# Fitting a minibinder to a Pseudoalteromonas antioxidant protein

The surface this binder covers is built around a loop tryptophan, bordered by lysines, arginines and a glutamate. It belongs to an alkyl hydroperoxide reductase subunit C/thiol specific antioxidant domain-containing protein from Pseudoalteromonas.

Target sequence: MIKRRINTAFIGAICLSIAACGTTESNTPNPTYETYIGVGETFKHTHFQDISGRKIDLTQQAGNKLIILFATWCSDSKRTFSELNASPLVNDDTLTILAIGREENSNSLAEFAKNYRVTVPLITDEDRKIYSQYANKGIPRLILLDENNRVVKTLIGESGNIIEQITWN

Starting 74-residue minibinder: NPVEEEIDSMGPMPKSEESQREFVESLLERHSAYVRANLERIERRLRRKYGGDPEQREYAARMIEMLRRLLAEQ

Predicted starting complex, target first:
């Protein structure tokens, strides 16, 4: 039996943004989802190479950043990119967007980009080493960073209207 | 229905048992009553979608067995 575990022991400092909303009285937070980076913390990775060989250094990118942790098989991940593509965010020159494929290789990411018209840099995470620094499970995960690469917000993209929640205020 | 639509929109079946379990657990958390009522239809849809490639068929079969097991534990 899969037990729904609504347990305050899962609500540590890491899960603050999820538990704090509590406004979804019709929906219970998923206590088995953990987020290992919180608001105000500095993002742990700064240098990436995407599947096209482009090198990206977040310390050299002005403005806000959106980091998307996803998997190609996940319908919530696909929906997130569909919504992103339809939004002004993908064309905002002041915003750096990176997408990291949990357990994905270059071929699977290249095929995903073709099929879903993904234009943002795609980064492999074949052994889950990047993902595991930020979460235990659940995709997509969105991590919003300010200009100093500090976390402003973390989101779990299991519900609709994710674009409305992508704000740096 | 959202479950069948979600299956239809899925990409290649995830290789790792961890990712397969994550999908099944999420599906049951969101749609357990529907999945329980329509289990055989959902299984047939998964087999049909992934049956053309031997490797994908094997991964789908493991996911189906995991789905059955986790439903039985509810």
């Amino acid at each position: 039996m899969i037990k729904r575990r609504i347990n305050t022991a899962f609500i540590g400092a890491i899960c603050l943004s999820i538990a704090a909303c509590g406004t979804t009285e019709s929906n219970t937070p998923n206590p088995t989802y953990e987020t290992y980076i919180g608001v105000g913390e500095t993002f742990k990775h700064t240098h990436f190479q995407d599947i096209s060989g482009r090198k990206i250094d977040l310390t050299q990118q002005a403005g806000n950043k959106l980091i998307i942790l996803f998997a190609t098989w996940c319908s919530d991940s696909k929906r997130t990119f569909s919504e992103l593509n339809a939004s002004p965010l993908v064309n905002d020159d002041t915003l750096t967007i990176l997408a990291i494929g949990r357990e994905e290789n270059s071929n699977s990411l290249a095929e995903f980009a073709k099929n879903y018209r993904v234009t943002v840099p795609l980064i492999t995470d074949e052994d889950r080493k990047i993902y595991s620094q930020y979460a235990n499970k659940g995709i997509p995960r969105l991590i919003l960073l300010d200009e100093n690469n500090r976390v402003v917000k973390t989101l779990i993209g299991e519900s609709g209207n994710i674009i409305e929640q992508i704000t740096w205020n | 229905n959202p479950v069948e639509e979600e299956i239809d929109s899925m990409g290649p079946m995830p290789k790792s048992e961890e990712s397969q379990r994550e999908f099944v657990e999420s599906l049951l958390e969101r749609h357990s009553a529907y999945v329980r009522a329509n289990l055989e239809r959902i299984e047939r849809r998964l087999r049909r979608k992934y049956g053309g490639d031997p490797e994908q068929r094997e991964y789908a079969a493991r996911m189906i067995e995991m789905l059955r097991r986790l439903l039985a534990e509810q």

Nothing here is measured in a laboratory: all structures and outcomes are computed predictions. Each trial is compared with the baseline, the best design up to that point.

Initially, binder Pro14, Ser19 and Phe23 rest against target Trp73, while binder Ser16 and Ser19 hydrogen-bond to target Glu103. The binder's Glu18, Glu22 and Glu25 form salt bridges with target Arg128, Arg102 and Lys137, respectively.

## Helix 2 and the tryptophan patch

Does p.Glu6Asn + p.Glu18Arg + p.Ser19Ala + p.Phe23Asp make this binder stickier? No, it is predicted to be less sticky, and it has no reliable bound position. In the baseline, binder Glu6 only grazes target Ser75, but the other positions do more. Arg18 would put a positive charge by target Arg128, Ala19 lacks the hydroxyl that bonds to target Glu103, and Asp23 replaces an aromatic ring against target Trp73. Any of these could contribute.

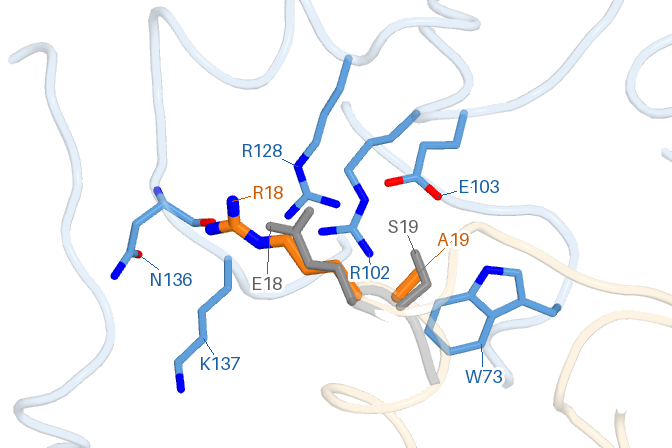
Binder p.Ser19Ala + p.Glu18Arg is overlaid on the baseline pose, with old side chains gray, new ones orange and target residues, including Trp73, Glu103 and Arg128, blue. Each close-up shows one of several predicted models, with close polar atoms joined by dashes; the text goes by what most predictions agree on, which may be fewer bonds.

Would the p.Arg30Asp variant outcompete the baseline? Plausibly not; they look evenly matched in the prediction. Neither residue at this helix 2 position holds a steady target contact. The binder shifts, and its Ser19 trades packing against target Trp73 for a hydrogen bond to target Arg128. The baseline keeps Arg30.

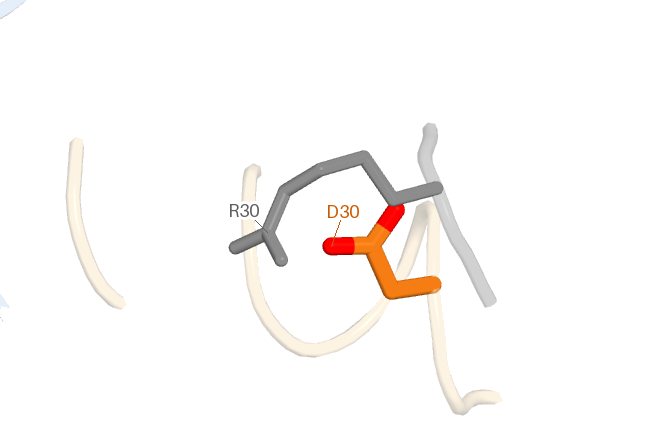
Binder p.Arg30Asp is shown with no target residue close enough to draw.

Could p.Ser19Glu cost the binder some grip? Yes, the predicted grip loosens, and the binder's placement becomes uncertain. Serine fits against target Trp73 while bonding to target Glu103. A longer, negative glutamate probably crowds that spot and repels its acidic partner.

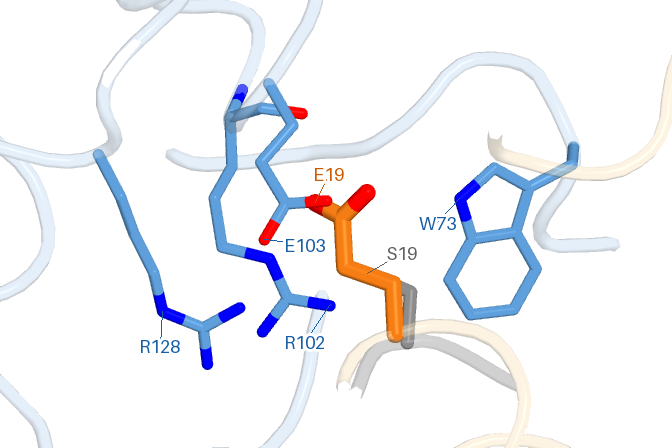
Binder p.Ser19Glu is overlaid on the baseline pose beside target Trp73, Arg102, Glu103 and Arg128.

How is the thermodynamic favourability of binding affected by p.Pro12Trp + p.Ser19Phe + p.Glu22Tyr + p.Ser26Phe? It is predicted to go down, with no dependable arrangement of the complex. Binder Pro12 and Ser26 only brush the target in the baseline, whereas Glu22 pairs with target Arg102, leans on Lys137 and bonds to the backbone of Gly138. Losing that charge or enlarging binder Ser19 may outweigh anything the aromatic rings offer, though this trial cannot separate them.

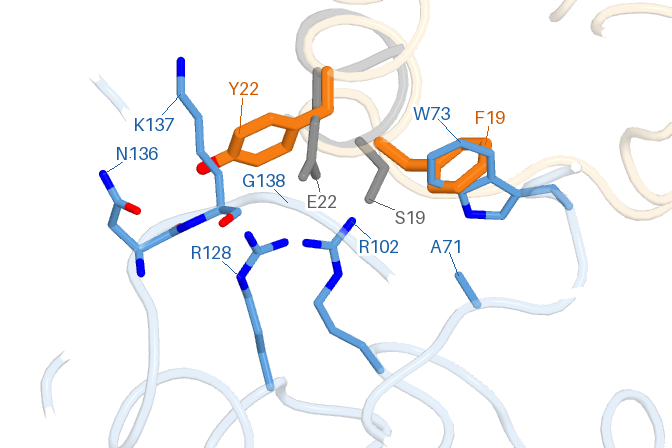
Binder p.Glu22Tyr + p.Ser19Phe is overlaid on the baseline pose near target Trp73, Arg102, Lys137 and Gly138.

Should you prioritize p.Glu6Asp + p.Pro14Asp + p.Ser16Thr + p.Ser19Arg when choosing binders to make? No, deprioritize it; predicted binding falls. No convincing complex emerges, so the explanation rests on the old contacts. Aspartate seems a poor replacement for proline's nonpolar ring against target Trp73, and both serines that bond to target Glu103 are altered. The starting design remains the baseline.

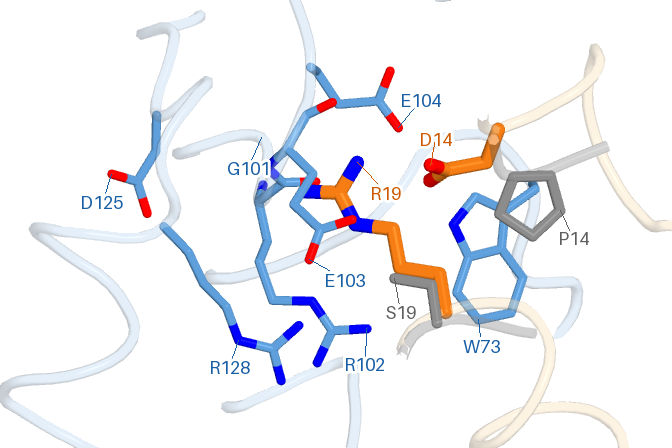
Binder p.Ser19Arg + p.Pro14Asp is overlaid on the baseline pose near target Trp73, Arg102, Glu103 and Arg128.

## The first loop and the supporting helices

Does p.Met10Ile make the binder stickier? Yes, it is predicted to be far stickier. Methionine in this binder loop only skims target Trp73 and Lys78, whereas isoleucine packs against Trp73. The binder resettles: its Met13 also meets that ring, and the backbones of its Ser9 and Gly11 hydrogen-bond to target Tyr116 and Thr72, respectively. Binder Glu22 stops leaning on target Lys137. The branched, less flexible isoleucine may help seat the whole loop. This variant becomes the baseline.

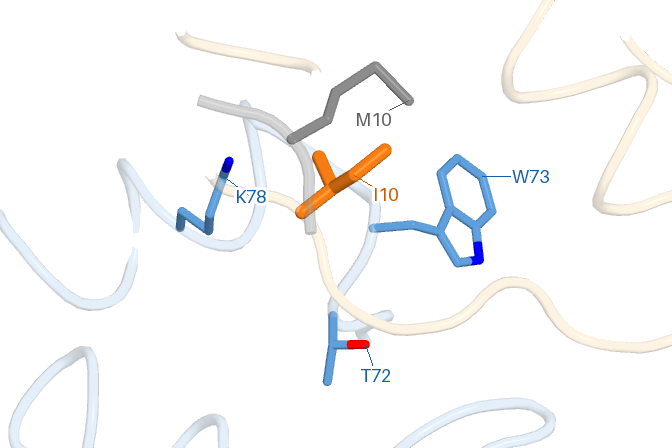
Binder p.Met10Ile is shown with target Thr72, Trp73 and Lys78.

Would the p.Gln56Glu variant outcompete this baseline? No, it is expected to lose by a wide margin. Neither residue at this helix 4 position steadily touches the target, yet the binder moves. Its Glu6 stops packing against target Ser75, and the backbone bonds to target Tyr116 and Thr72 disappear. The added charge presumably acts indirectly.

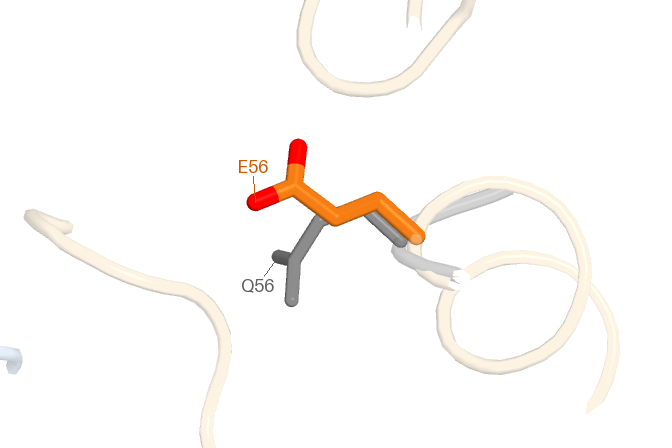
Binder p.Gln56Glu is shown with the baseline overlaid on the new pose and no target residue nearby.

Could p.Ser9Thr + p.Arg44Ala + p.Tyr59Arg + p.Met63Leu cost the binder some grip? No, the modelled grip tightens. Of these positions, only 9, in helix 1, contacts the target; the others lie in helices 3 and 4. Threonine retains a hydrogen bond to target Lys78 but loses the backbone bond to Tyr116. As the pose adjusts, binder Ser16 adds a backbone bond to target Glu103, and binder Glu22 adds a salt bridge to target Arg128.

These gains may outweigh the lost contacts of binder Glu6, Gly11 and Met13, but no single substitution can take the credit. Notice that the contacts lost in the previous trial vanish here too, so they are not indispensable. All four substitutions enter the baseline.

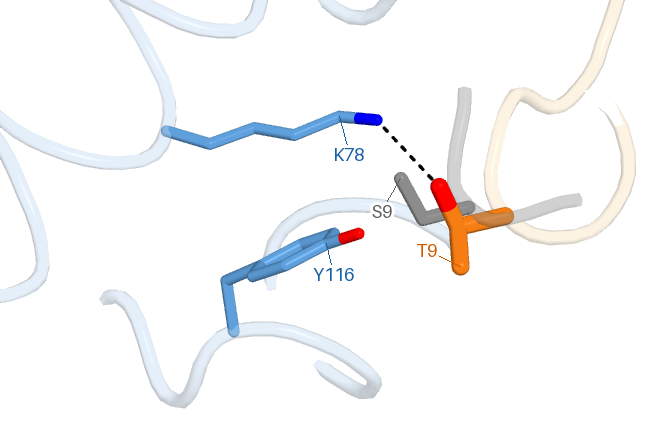
Binder p.Ser9Thr is shown with target Lys78 and Tyr116.

## The far end of helix 2 and the periphery

How does p.Arg30His affect the thermodynamic favourability of binding? It goes down sharply in the prediction. Binder Arg30 now grazes target Ser75, while histidine makes no lasting contact, and binder Pro12 comes away from target Ser108 as the pose changes. Because aspartate is tolerated here in the starting design, a simple need for positive charge does not fit. The effect may depend on the newer baseline or on histidine itself.

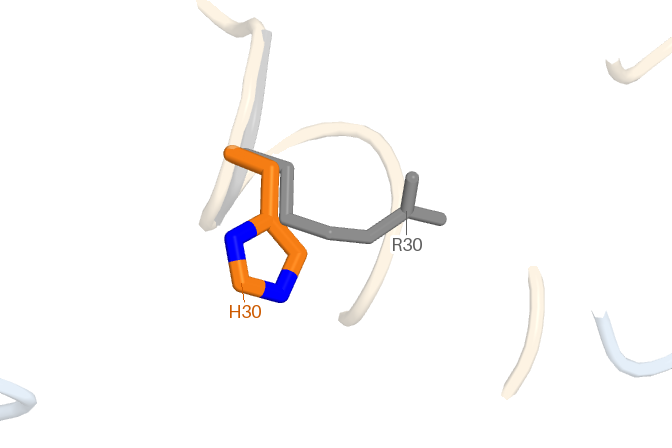
Binder p.Arg30His is shown with the baseline overlaid on the new pose and no target residue in range.

Should you prioritize p.Glu25Ala + p.Leu28Ala + p.Glu29Trp + p.Arg30Gln? No; predicted binding falls steeply, and the binder cannot be placed with confidence. Apart from Arg30's light touch on target Ser75, these helix 2 residues have no steady target contacts in the baseline. Direct interactions explain little, though the helix's own packing might be disturbed.

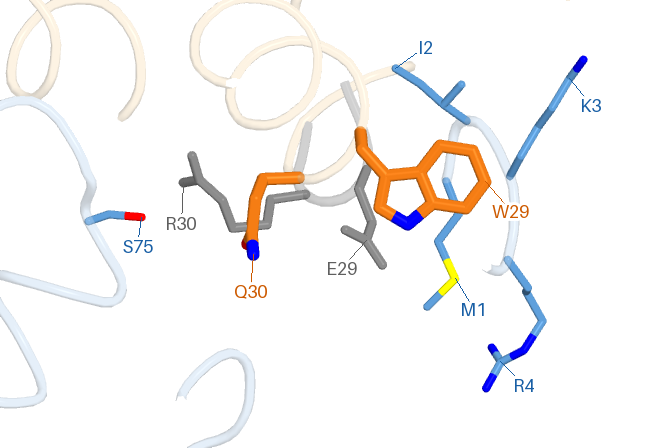
Binder p.Glu29Trp + p.Arg30Gln is overlaid on the baseline pose near target Met1, Ile2, Lys3, Arg4 and Ser75.

Does p.Gln56Glu make the current baseline stickier? No, it is again predicted to be far less sticky. The pose changes, but binder position 56 stays out of steady contact, leaving the repeated penalty unexplained.

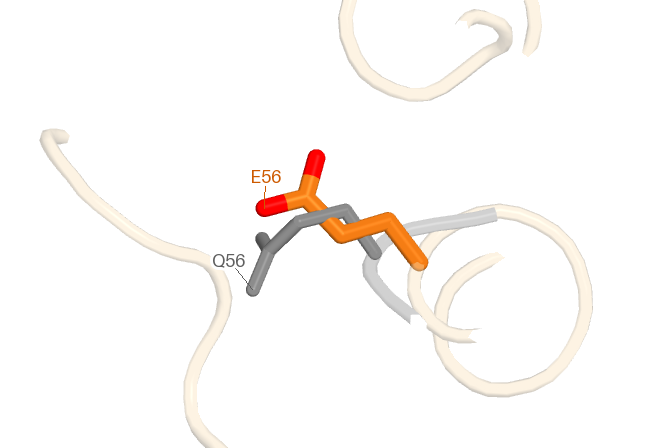
Binder p.Gln56Glu appears with no target residue near enough to draw.

Would the p.Ala61Glu variant outcompete the baseline? Plausibly not; their computed binding is similar, and Ala61 stays. The binder shifts, but neither residue engages the target. Added negative charge on helix 4 is therefore not always costly.

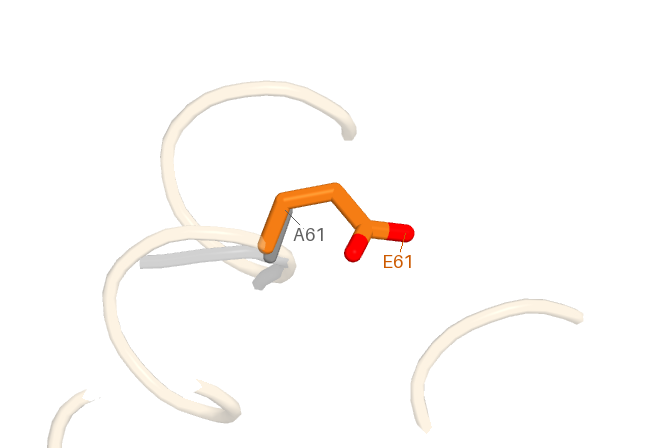
Binder p.Ala61Glu appears without any neighbouring target residue.

Could p.Glu29Arg cost the binder some grip? No, the predicted grip stays about as before. Glutamate at this helix 2 position has no regular target partner, and arginine only brushes target Tyr33 and Glu158, apparently too lightly to matter. The substitution is not carried forward.

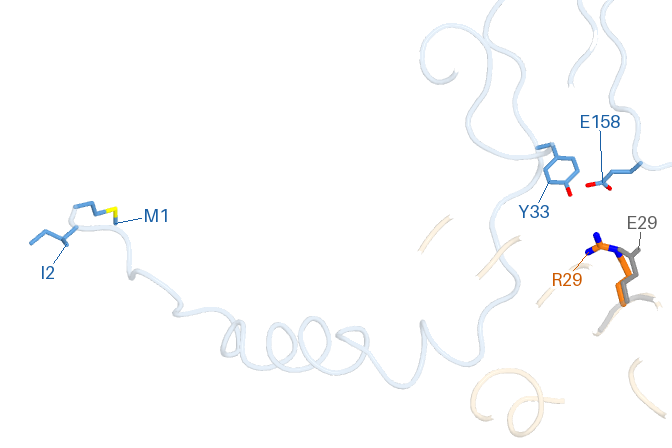
Binder p.Glu29Arg is shown with target Met1, Ile2, Tyr33 and Glu158.

## Helix 1 and the hydrogen-bonding side chains

What does p.Glu5Asp do to the thermodynamic favourability of binding? The computed favourability goes down. The pose shifts, although neither side chain holds on to the target. Aspartate suits helices less well than glutamate, so it may unsettle helix 1.

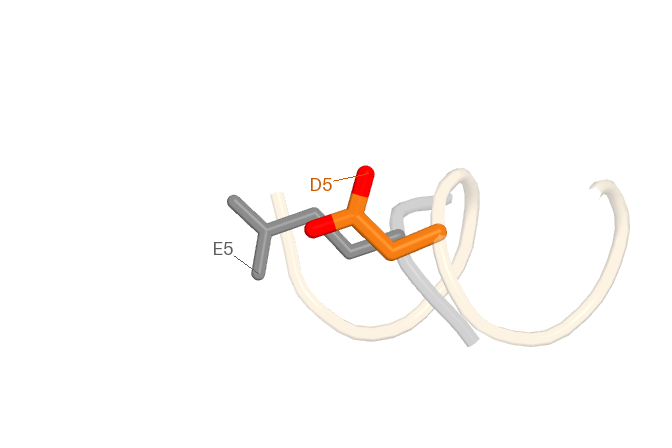
Binder p.Glu5Asp is shown with no target residue close by.

Should you prioritize p.Thr9Glu + p.Ser16Asn + p.Ser19Lys + p.Arg30Asn? No, deprioritize it; expected binding falls a long way, with no trustworthy bound position. The binder loses the small hydroxyl side chains that bond to target Lys78, Arg102 and Glu103, along with the arginine near target Ser75. Lysine may also be too long beside target Trp73, although the individual effects cannot be separated.

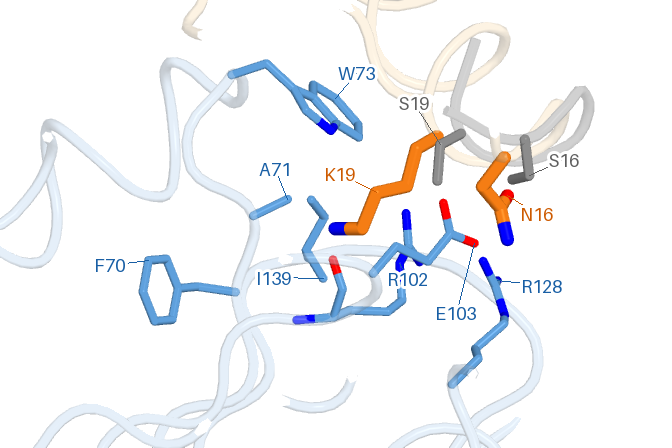
Binder p.Ser19Lys + p.Ser16Asn is overlaid on the baseline pose near target Trp73, Arg102, Glu103 and Arg128.

## The whole interface

The best design carries p.Ser9Thr + p.Met10Ile + p.Arg44Ala + p.Tyr59Arg + p.Met63Leu. It is predicted to bind far better than the start, through a confidently modelled interface.

Final sequence: NPVEEEIDTIGPMPKSEESQREFVESLLERHSAYVRANLERIEARLRRKYGGDPEQRERAARLIEMLRRLLAEQ

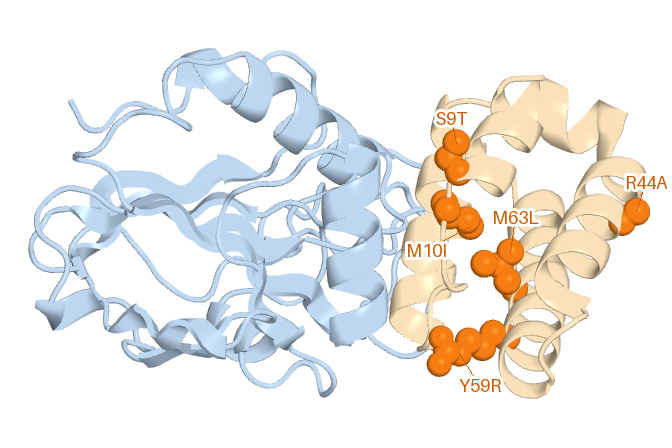
The final complex shows the target in pale blue and the binder in pale orange, with side chains that differ from the start as orange spheres.

The predictions favour nonpolar side chains around target Trp73: binder Ile10, Pro14 and Phe23, with isoleucine the only gain traced to a single substitution. Binder Pro12 extends the packing to target Ser108.

Around that core, they favour small hydroxyl side chains: binder Thr9 for target Lys78, binder Ser16 for target Glu103, and binder Ser19 for target Arg102 and Glu103. An acidic residue at binder position 22 suits target Arg102 and Arg128 and also reaches Lys137 and Gly138.

They argue against replacing binder Ser19, since every variant that does so fares worse, though only glutamate is tested alone. They also disfavour p.Glu5Asp, p.Arg30His and p.Gln56Glu, so a position with little or no target contact should not be assumed free to change.